Tuning a nanobody against a PRC-barrel domain

How does a binder grip a surface that is both greasy and charged? On this PRC-barrel domain-containing protein from Pseudohalioglobus lutimaris, the site mixes hydrophobic side chains with arginines, glutamates and loop backbone. A nanobody has to cover the nonpolar parts while giving the polar groups partners to replace the water they lose.

The target sequence, which may be one domain of the protein: MYLMKKQQPVVTSITRARFPQKRKLLGLRGRQLGDVECCGIDLRSGEVKYIELTTPGQNIRIAWCRVGIDEPSGAFRLLGDAGYN

The starting nanobody: QVQLQESGGGLVQAGGSLRLSCAASGHTSIINTMGWFRQAPGKEREFVGAILPDFGRTSYADSVKDRFTISRDNAKNTVYLEMNNLKPEDTAVYYCAALNIFSLGKPRASDYKYWGQGTQVTVSS

Co-folded model of the target and the binder:
């Protein structure tokens, strides 16, 4: 990944933003994996590109294509075989 | 269950202003994008604008840019549509809608999952 100023971007860069209220991340079977306090968002499109799972060490970035919304709770949920149950 | 309730519609003279409200209730934690649409008689629903309530970011259709403003009051789970310099062609039923994903692009009405019942705005010439 190269630096964001390689061309004349208008609003193509991803901004790290903090949710006003932290969210939950659930595994494939509904197990709570932890809290999500921040995301990367493209401010022009309003699309989230990644979320951060908060850990005691370094936060873990998870690409948005691997994340769904758990409709009943509003939590984030891992999709596919992320190795969590 | 998410419920959306619009209010503030009515009759207004051309050049006037009106403020619509959309109050969300129920499982509001699943709302990540709120949008405004309108439908004039004999026409399809038309995108007006959207907001990401968590981040305060907005987008607007070209036809209403610079005249309409979307804002929010997160403590009340409410978004607003402030309409200025109204024209007879703004006459429509205005709908509030919500998405569980984050998107300010030009989403089609079919992309929105939750809808209010609509409020009538009539702009007389």
């Amino acid at each position: 990944m190269y630096l964001m100023k390689k061309q004349q971007p208008v609003v193509t860069s991803i901004t790290r933003a903090r949710f006003p209220q932290k969210r939950k991340l659930l595994g494939l079977r509904g197990r709570q994996l932890g809290d999500v306090e921040c995301c990367g968002i493209d401010l022009r499109s309003g699309e989230v590109k990644y979320i951060e799972l908060t850990t005691p060490g370094q936060n873990i970035r998870i690409a948005w294509c691997r994340v769904g919304i758990d409709e009943p709770s509003g939590a984030f949920r891992l999709l596919g075989d992320a190795g969590y149950n | 269950q998410v419920q959306l309730q619009e209010s503030g519609g009515g009759l207004v003279q051309a050049g006037g202003s009106l403020r619509l409200s959309c109050a969300a209730s129920g499982h509001t934690s699943i709302i990540n994008t709120m949008g405004w649409f309108r439908q004039a008689p004999g026409k399809e629903r038309e995108f007006v604008g959207a907001i990401l309530p968590d981040f305060g970011r907005t987008s607007y259709a070209d036809s209403v840019k610079d005249r309409f403003t979307i804002s929010r009051d997160n403590a009340k789970n409410t978004v607003y549509l402030e309409m200025n310099n109204l024209k007879p062609e703004d006459t429509a039923v205005y709908y509030c809608a919500a998405l569980n994903i984050f998107s300010l692009g030009k989403p089609r009405a079919s992309d929105y999952k939750y809808w209010g019942q609509g409020t009538q705005v009539t702009v007389s010439s």

Residues are numbered sequentially along each chain, without an antibody numbering scheme. Every structure here is computed, and every statement about binding is inferred from those structures rather than measured.

At the start, the binder's CDR1 loop meets target R23, E71 and P72, CDR2 lies across the region around target F19 and I41, and CDR3 reaches from target S45 to E71. A script picks the replacements, and each candidate is compared with the baseline, the best design so far.

1. What does F102→L do in CDR3? Result: it is predicted to diminish binding sharply. Binder F102 sits against a hydrophobic cluster made of target F19, V48, W64 and F76. With leucine, no reliable complex emerges. Leucine is also nonpolar, but it probably lacks the reach and flat face to cover this largely aromatic patch.

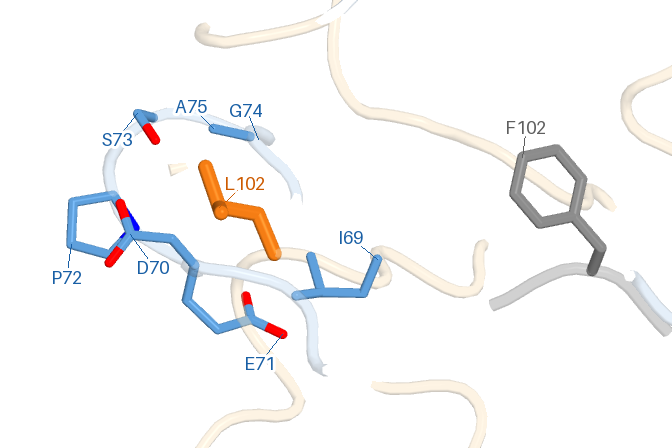
F102→L laid onto the earlier pose near target I69 to A75, with the old side chain gray, the new one orange and target residues blue. These views use one predicted model apiece and draw its polar contacts as dashes; some don't hold up in repeat predictions, and the text doesn't count them.

2. How does N32→S fare in CDR1? Result: the candidate is a much poorer predicted binder. The binder's asparagine hydrogen-bonds to target R23, whereas the serine version has no dependable pose. Serine can accept a hydrogen bond too, but may be too short to make this one.

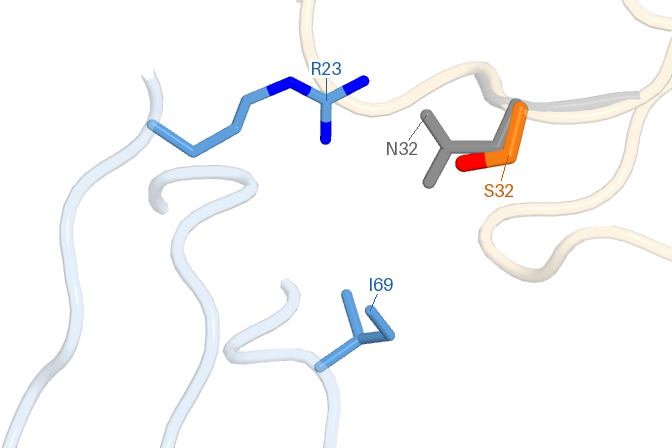
N32→S laid onto the earlier pose, with target R23 and I69.

3. What happens with G105→R in CDR3? Result: it is predicted to boost binding greatly. Binder G105 makes a backbone-to-backbone hydrogen bond with target S45, and arginine trades that for packing against the same residue. Nearby, binder S103 gains a hydrogen bond to target E47, and binder L104 gains contact with S45. The benefit may come from this whole stretch settling more closely, perhaps helped by a positive charge near E47, although no salt bridge appears. R105 joins the baseline.

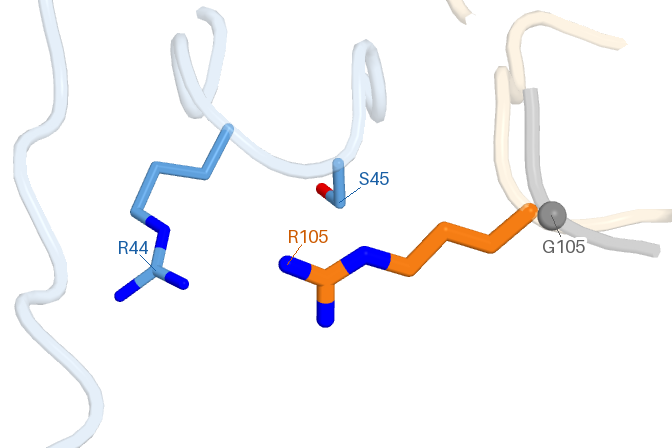
G105→R, with target R44 and S45.

4. What is the effect of N32→A? Result: the prediction is strongly deleterious. Alanine cannot hydrogen-bond to target R23 and makes no lasting contact. The binder's S29 backbone picks up R23 and its I30 meets target I69, but binder F102 loses target F76. The new contacts do not seem to make up for the missing amide.

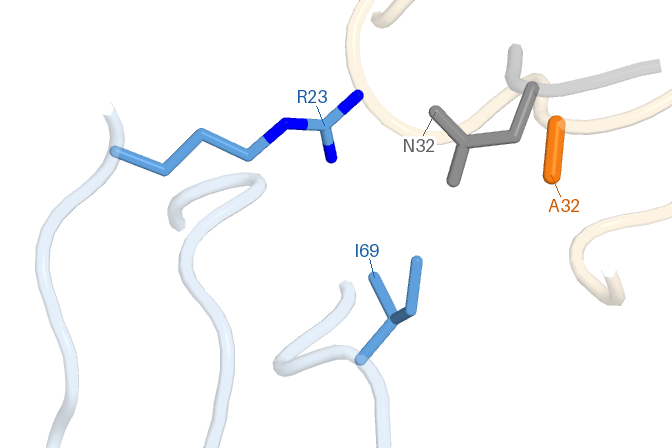
N32→A, with target R23 and I69.

5. How does R105→Y compare? Result: tyrosine gives a far poorer predicted binder. Where arginine rests against target S45, the new candidate has no credible docking arrangement. Bulk alone is apparently not what this position rewards, and a rigid, neutral ring may fit less well than a flexible, charged chain.

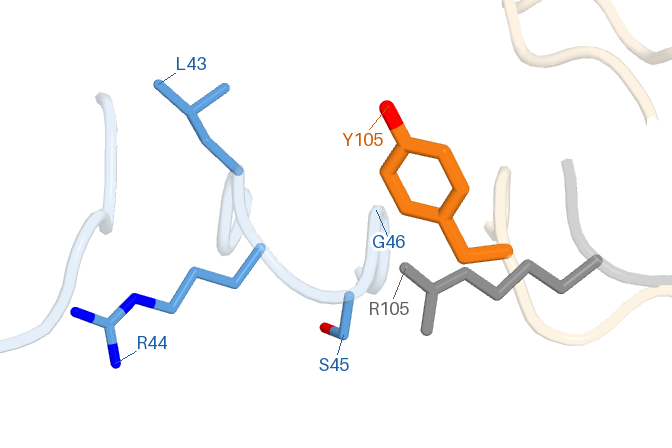
R105→Y, with target L43, R44, S45 and G46.

6. What about L52→I in CDR2? Result: this replacement is predicted to be beneficial. Both isomers lie against target G46, so the contacts do not explain the gain. Glycine leaves the target backbone exposed, and isoleucine, which branches closer to its own backbone, may fit that surface more snugly. I52 is carried forward with R105.

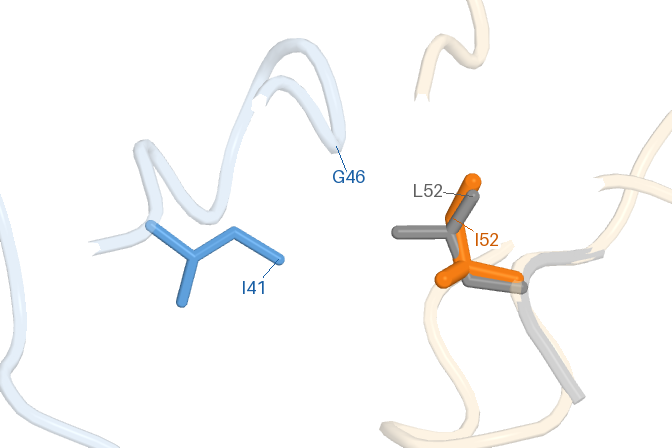
L52→I, with target I41 and G46.

7. What does F55→W do in CDR2? Result: predicted binding is greatly diminished. Tryptophan touches the same target residues as phenylalanine does in this baseline: A17, F19, C39 and I41. However, binder L104 loses its contact with target G46. The larger ring may crowd the interface and nudge CDR3 away.

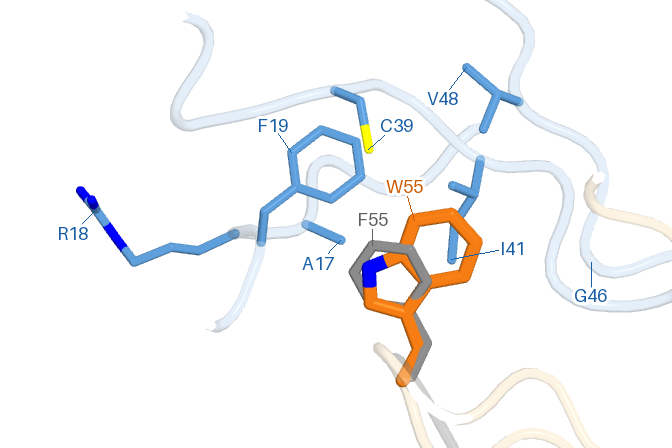
F55→W, with target A17, F19, C39, I41 and neighbors.

8. How does S29→R play out in CDR1? Result: it is predicted to be neutral. The binder's serine now hydrogen-bonds to the backbone of target S73. Arginine bonds instead to target Q21 and the K22 backbone, but brings its positive charge close to target R23. The gains and costs plausibly cancel, and the baseline keeps S29.

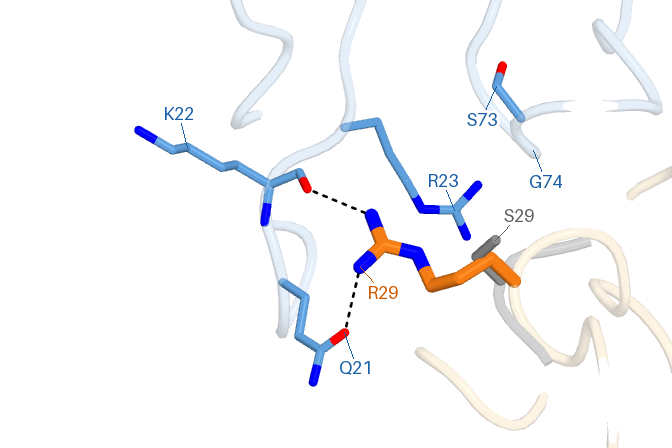
S29→R, with target Q21, K22, R23, S73 and G74.

9. What does F102→L do now that I52 and R105 are present? Result: it is again predicted to be highly deleterious. Phenylalanine still covers target F19, V48, W64 and F76, and leucine again leaves the pose unresolved. The improvements elsewhere do not appear to make this ring dispensable.

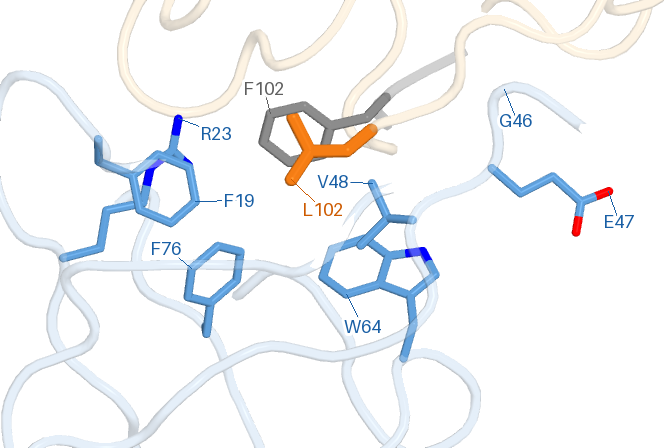
F102→L, with target F19, V48, W64, F76 and neighbors.

10. What follows from F55→M? Result: the candidate is a much poorer predicted binder. The ring's contacts with target A17, F19, C39 and I41 give way to an uncertain pose. Methionine is hydrophobic but slender and flexible. Together with the tryptophan result, this suggests a patch matched to the size and shape of phenylalanine.

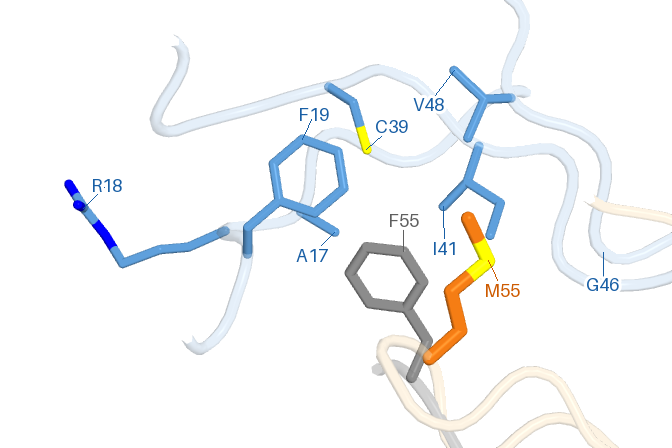
F55→M laid onto the earlier pose, with target A17, F19, C39, I41 and neighbors.

11. What is the effect of R105→D? Result: it is predicted to diminish binding. Aspartate still touches target S45, but puts a negative charge near target E47. Binder S103 loses both its hydrogen bond and its packing with that glutamate. Repulsion is a likely cause, in keeping with a preference for positive charge here.

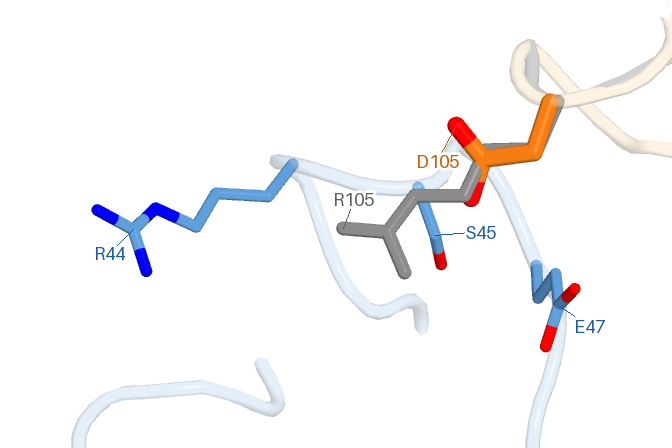
R105→D, with target R44, S45 and E47.

12. How does L104→A fare in CDR3? Result: a large drop in binding is predicted. Binder L104 lies against target S45 and G46, and its backbone hydrogen-bonds to that of S45. Alanine has the same backbone groups, yet yields no trustworthy pose. The leucine side chain probably helps hold the loop where that bond can form.

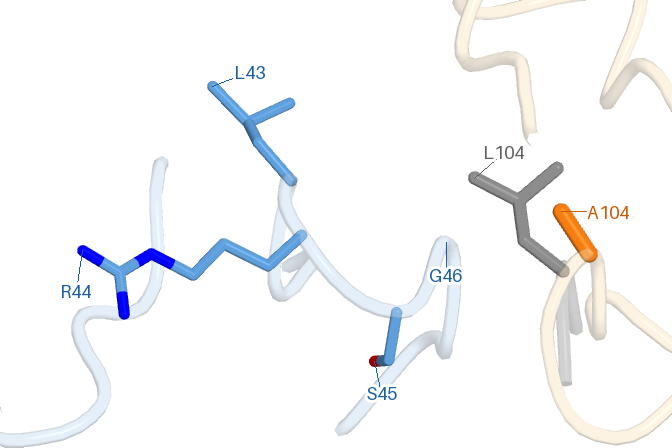
L104→A laid onto the earlier pose, with target L43 to G46.

13. What happens with I52→M? Result: it is predicted to be strongly deleterious. Methionine keeps the contact with target G46 and also reaches target I41, so the contacts alone do not account for the drop. With isoleucine ahead of both leucine and methionine, a compact, less flexible side chain may matter more than extra reach.

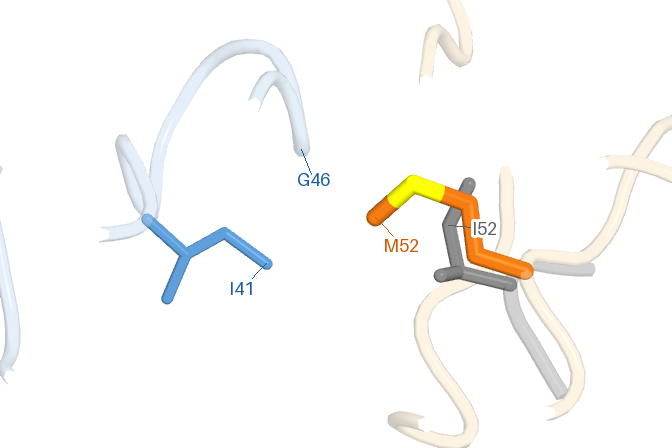
I52→M, with target I41 and G46.

14. How does R105→S compare? Result: serine makes a poorer predicted binder. It exchanges arginine's contact with target S45 for a hydrogen bond to target E47, while binder S103 stops packing against E47. A drop without any charge repulsion suggests that arginine contributes something of its own, perhaps length and positive charge together.

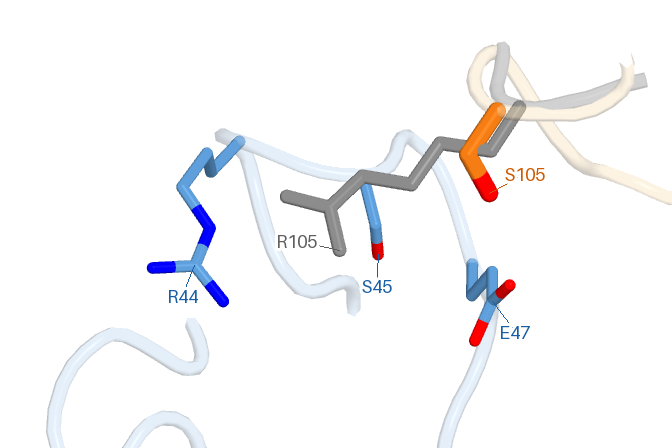
R105→S, with target R44, S45 and E47.

15. What does D54→N do in CDR2? Result: the replacement is predicted to diminish binding. Both side chains touch target P20, but only aspartate forms a salt bridge with target R23. Because the two are nearly the same shape, the lost charge is the likeliest explanation.

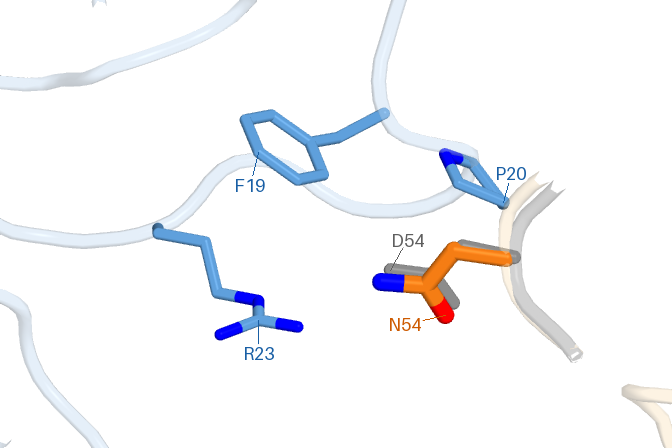
D54→N, with target F19, P20 and R23.

16. What about S29→F? Result: the candidate is a far poorer predicted binder. Serine's hydrogen bond to the target S73 backbone is no longer possible, and no convincing pose is found. Arginine also gives up that bond but finds other polar partners, which phenylalanine cannot do. This position seems to want a hydrogen-bonding side chain.

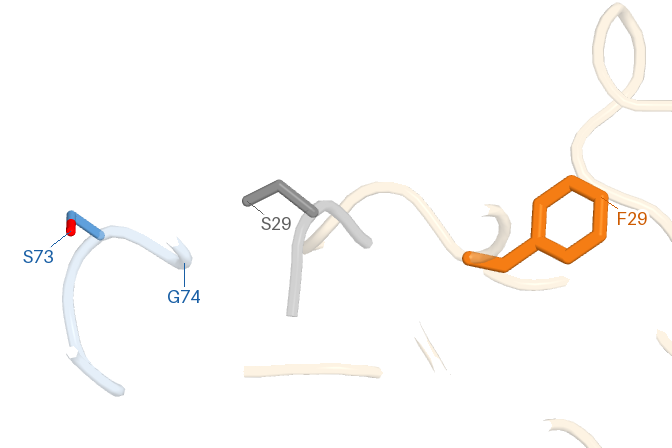
S29→F laid onto the earlier pose, with target S73 and G74.

17. What follows from N32→D? Result: it is predicted to diminish binding severely. Aspartate might look like a natural partner for target R23, but the nanobody adopts a different pose, in which D32 forms a salt bridge with target R31. Since serine and alanine also fare badly, the original arrangement seems to need both the reach and the neutral amide of asparagine.

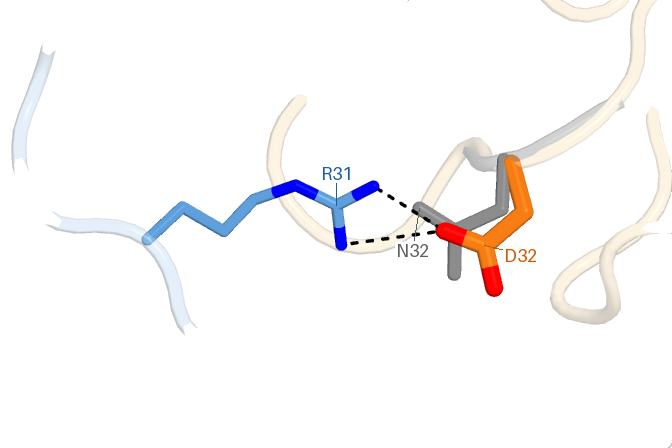
N32→D, with the old binder laid onto the new pose beside target R31.

18. What is the effect of S103→T in CDR3? Result: predicted binding is essentially unchanged. Threonine, like serine, hydrogen-bonds to target E47 and packs against it. The shared hydroxyl probably does the work, with the extra methyl adding little. The baseline keeps S103.

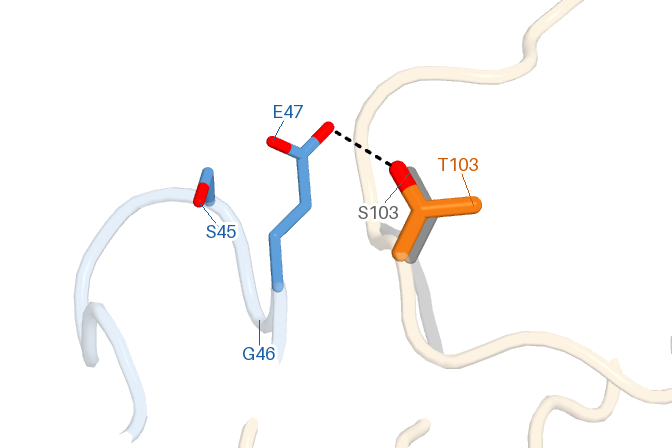
S103→T, with target S45, G46 and E47.

The best design overall is candidate 6, carrying L52→I + G105→R. It is a far better predicted binder than the starting nanobody, and its interface is modelled with confidence.

Its sequence: QVQLQESGGGLVQAGGSLRLSCAASGHTSIINTMGWFRQAPGKEREFVGAIIPDFGRTSYADSVKDRFTISRDNAKNTVYLEMNNLKPEDTAVYYCAALNIFSLRKPRASDYKYWGQGTQVTVSS

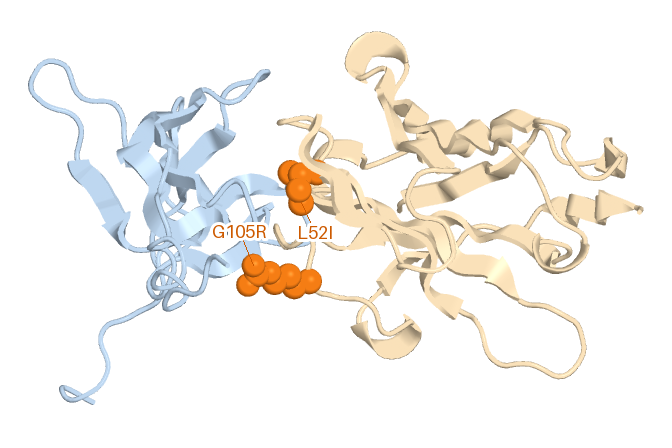
The final complex, with the target pale blue, the binder pale orange and the side chains that differ from the start as orange spheres.

What does this target want from a binder? On the hydrophobic patches, the predictions favor phenylalanine at binder position 102, against target F19, V48, W64 and F76, and at 55, against target A17, F19, C39 and I41. Over target S45 and G46, they favor a compact isoleucine at 52, leucine at 104 and arginine at 105.

Among the polar contacts, they favor a neutral amide at binder position 32 and a negative charge at 54, both facing target R23. A small hydroxyl at 103 suits target E47, and position 29 accepts serine or arginine. Binder N100, K113 and Y114 all engage target E71 in the model, but no candidate tests them.

The predictions argue against shrinking 102 or 104, resizing the ring at 55, using methionine at 52, placing an aromatic ring at 29 or 105, and bringing an acid to 32 or 105. An added contact or salt bridge is no guarantee of better predicted binding, so each is best judged alongside what happens to its neighbors and to the pose.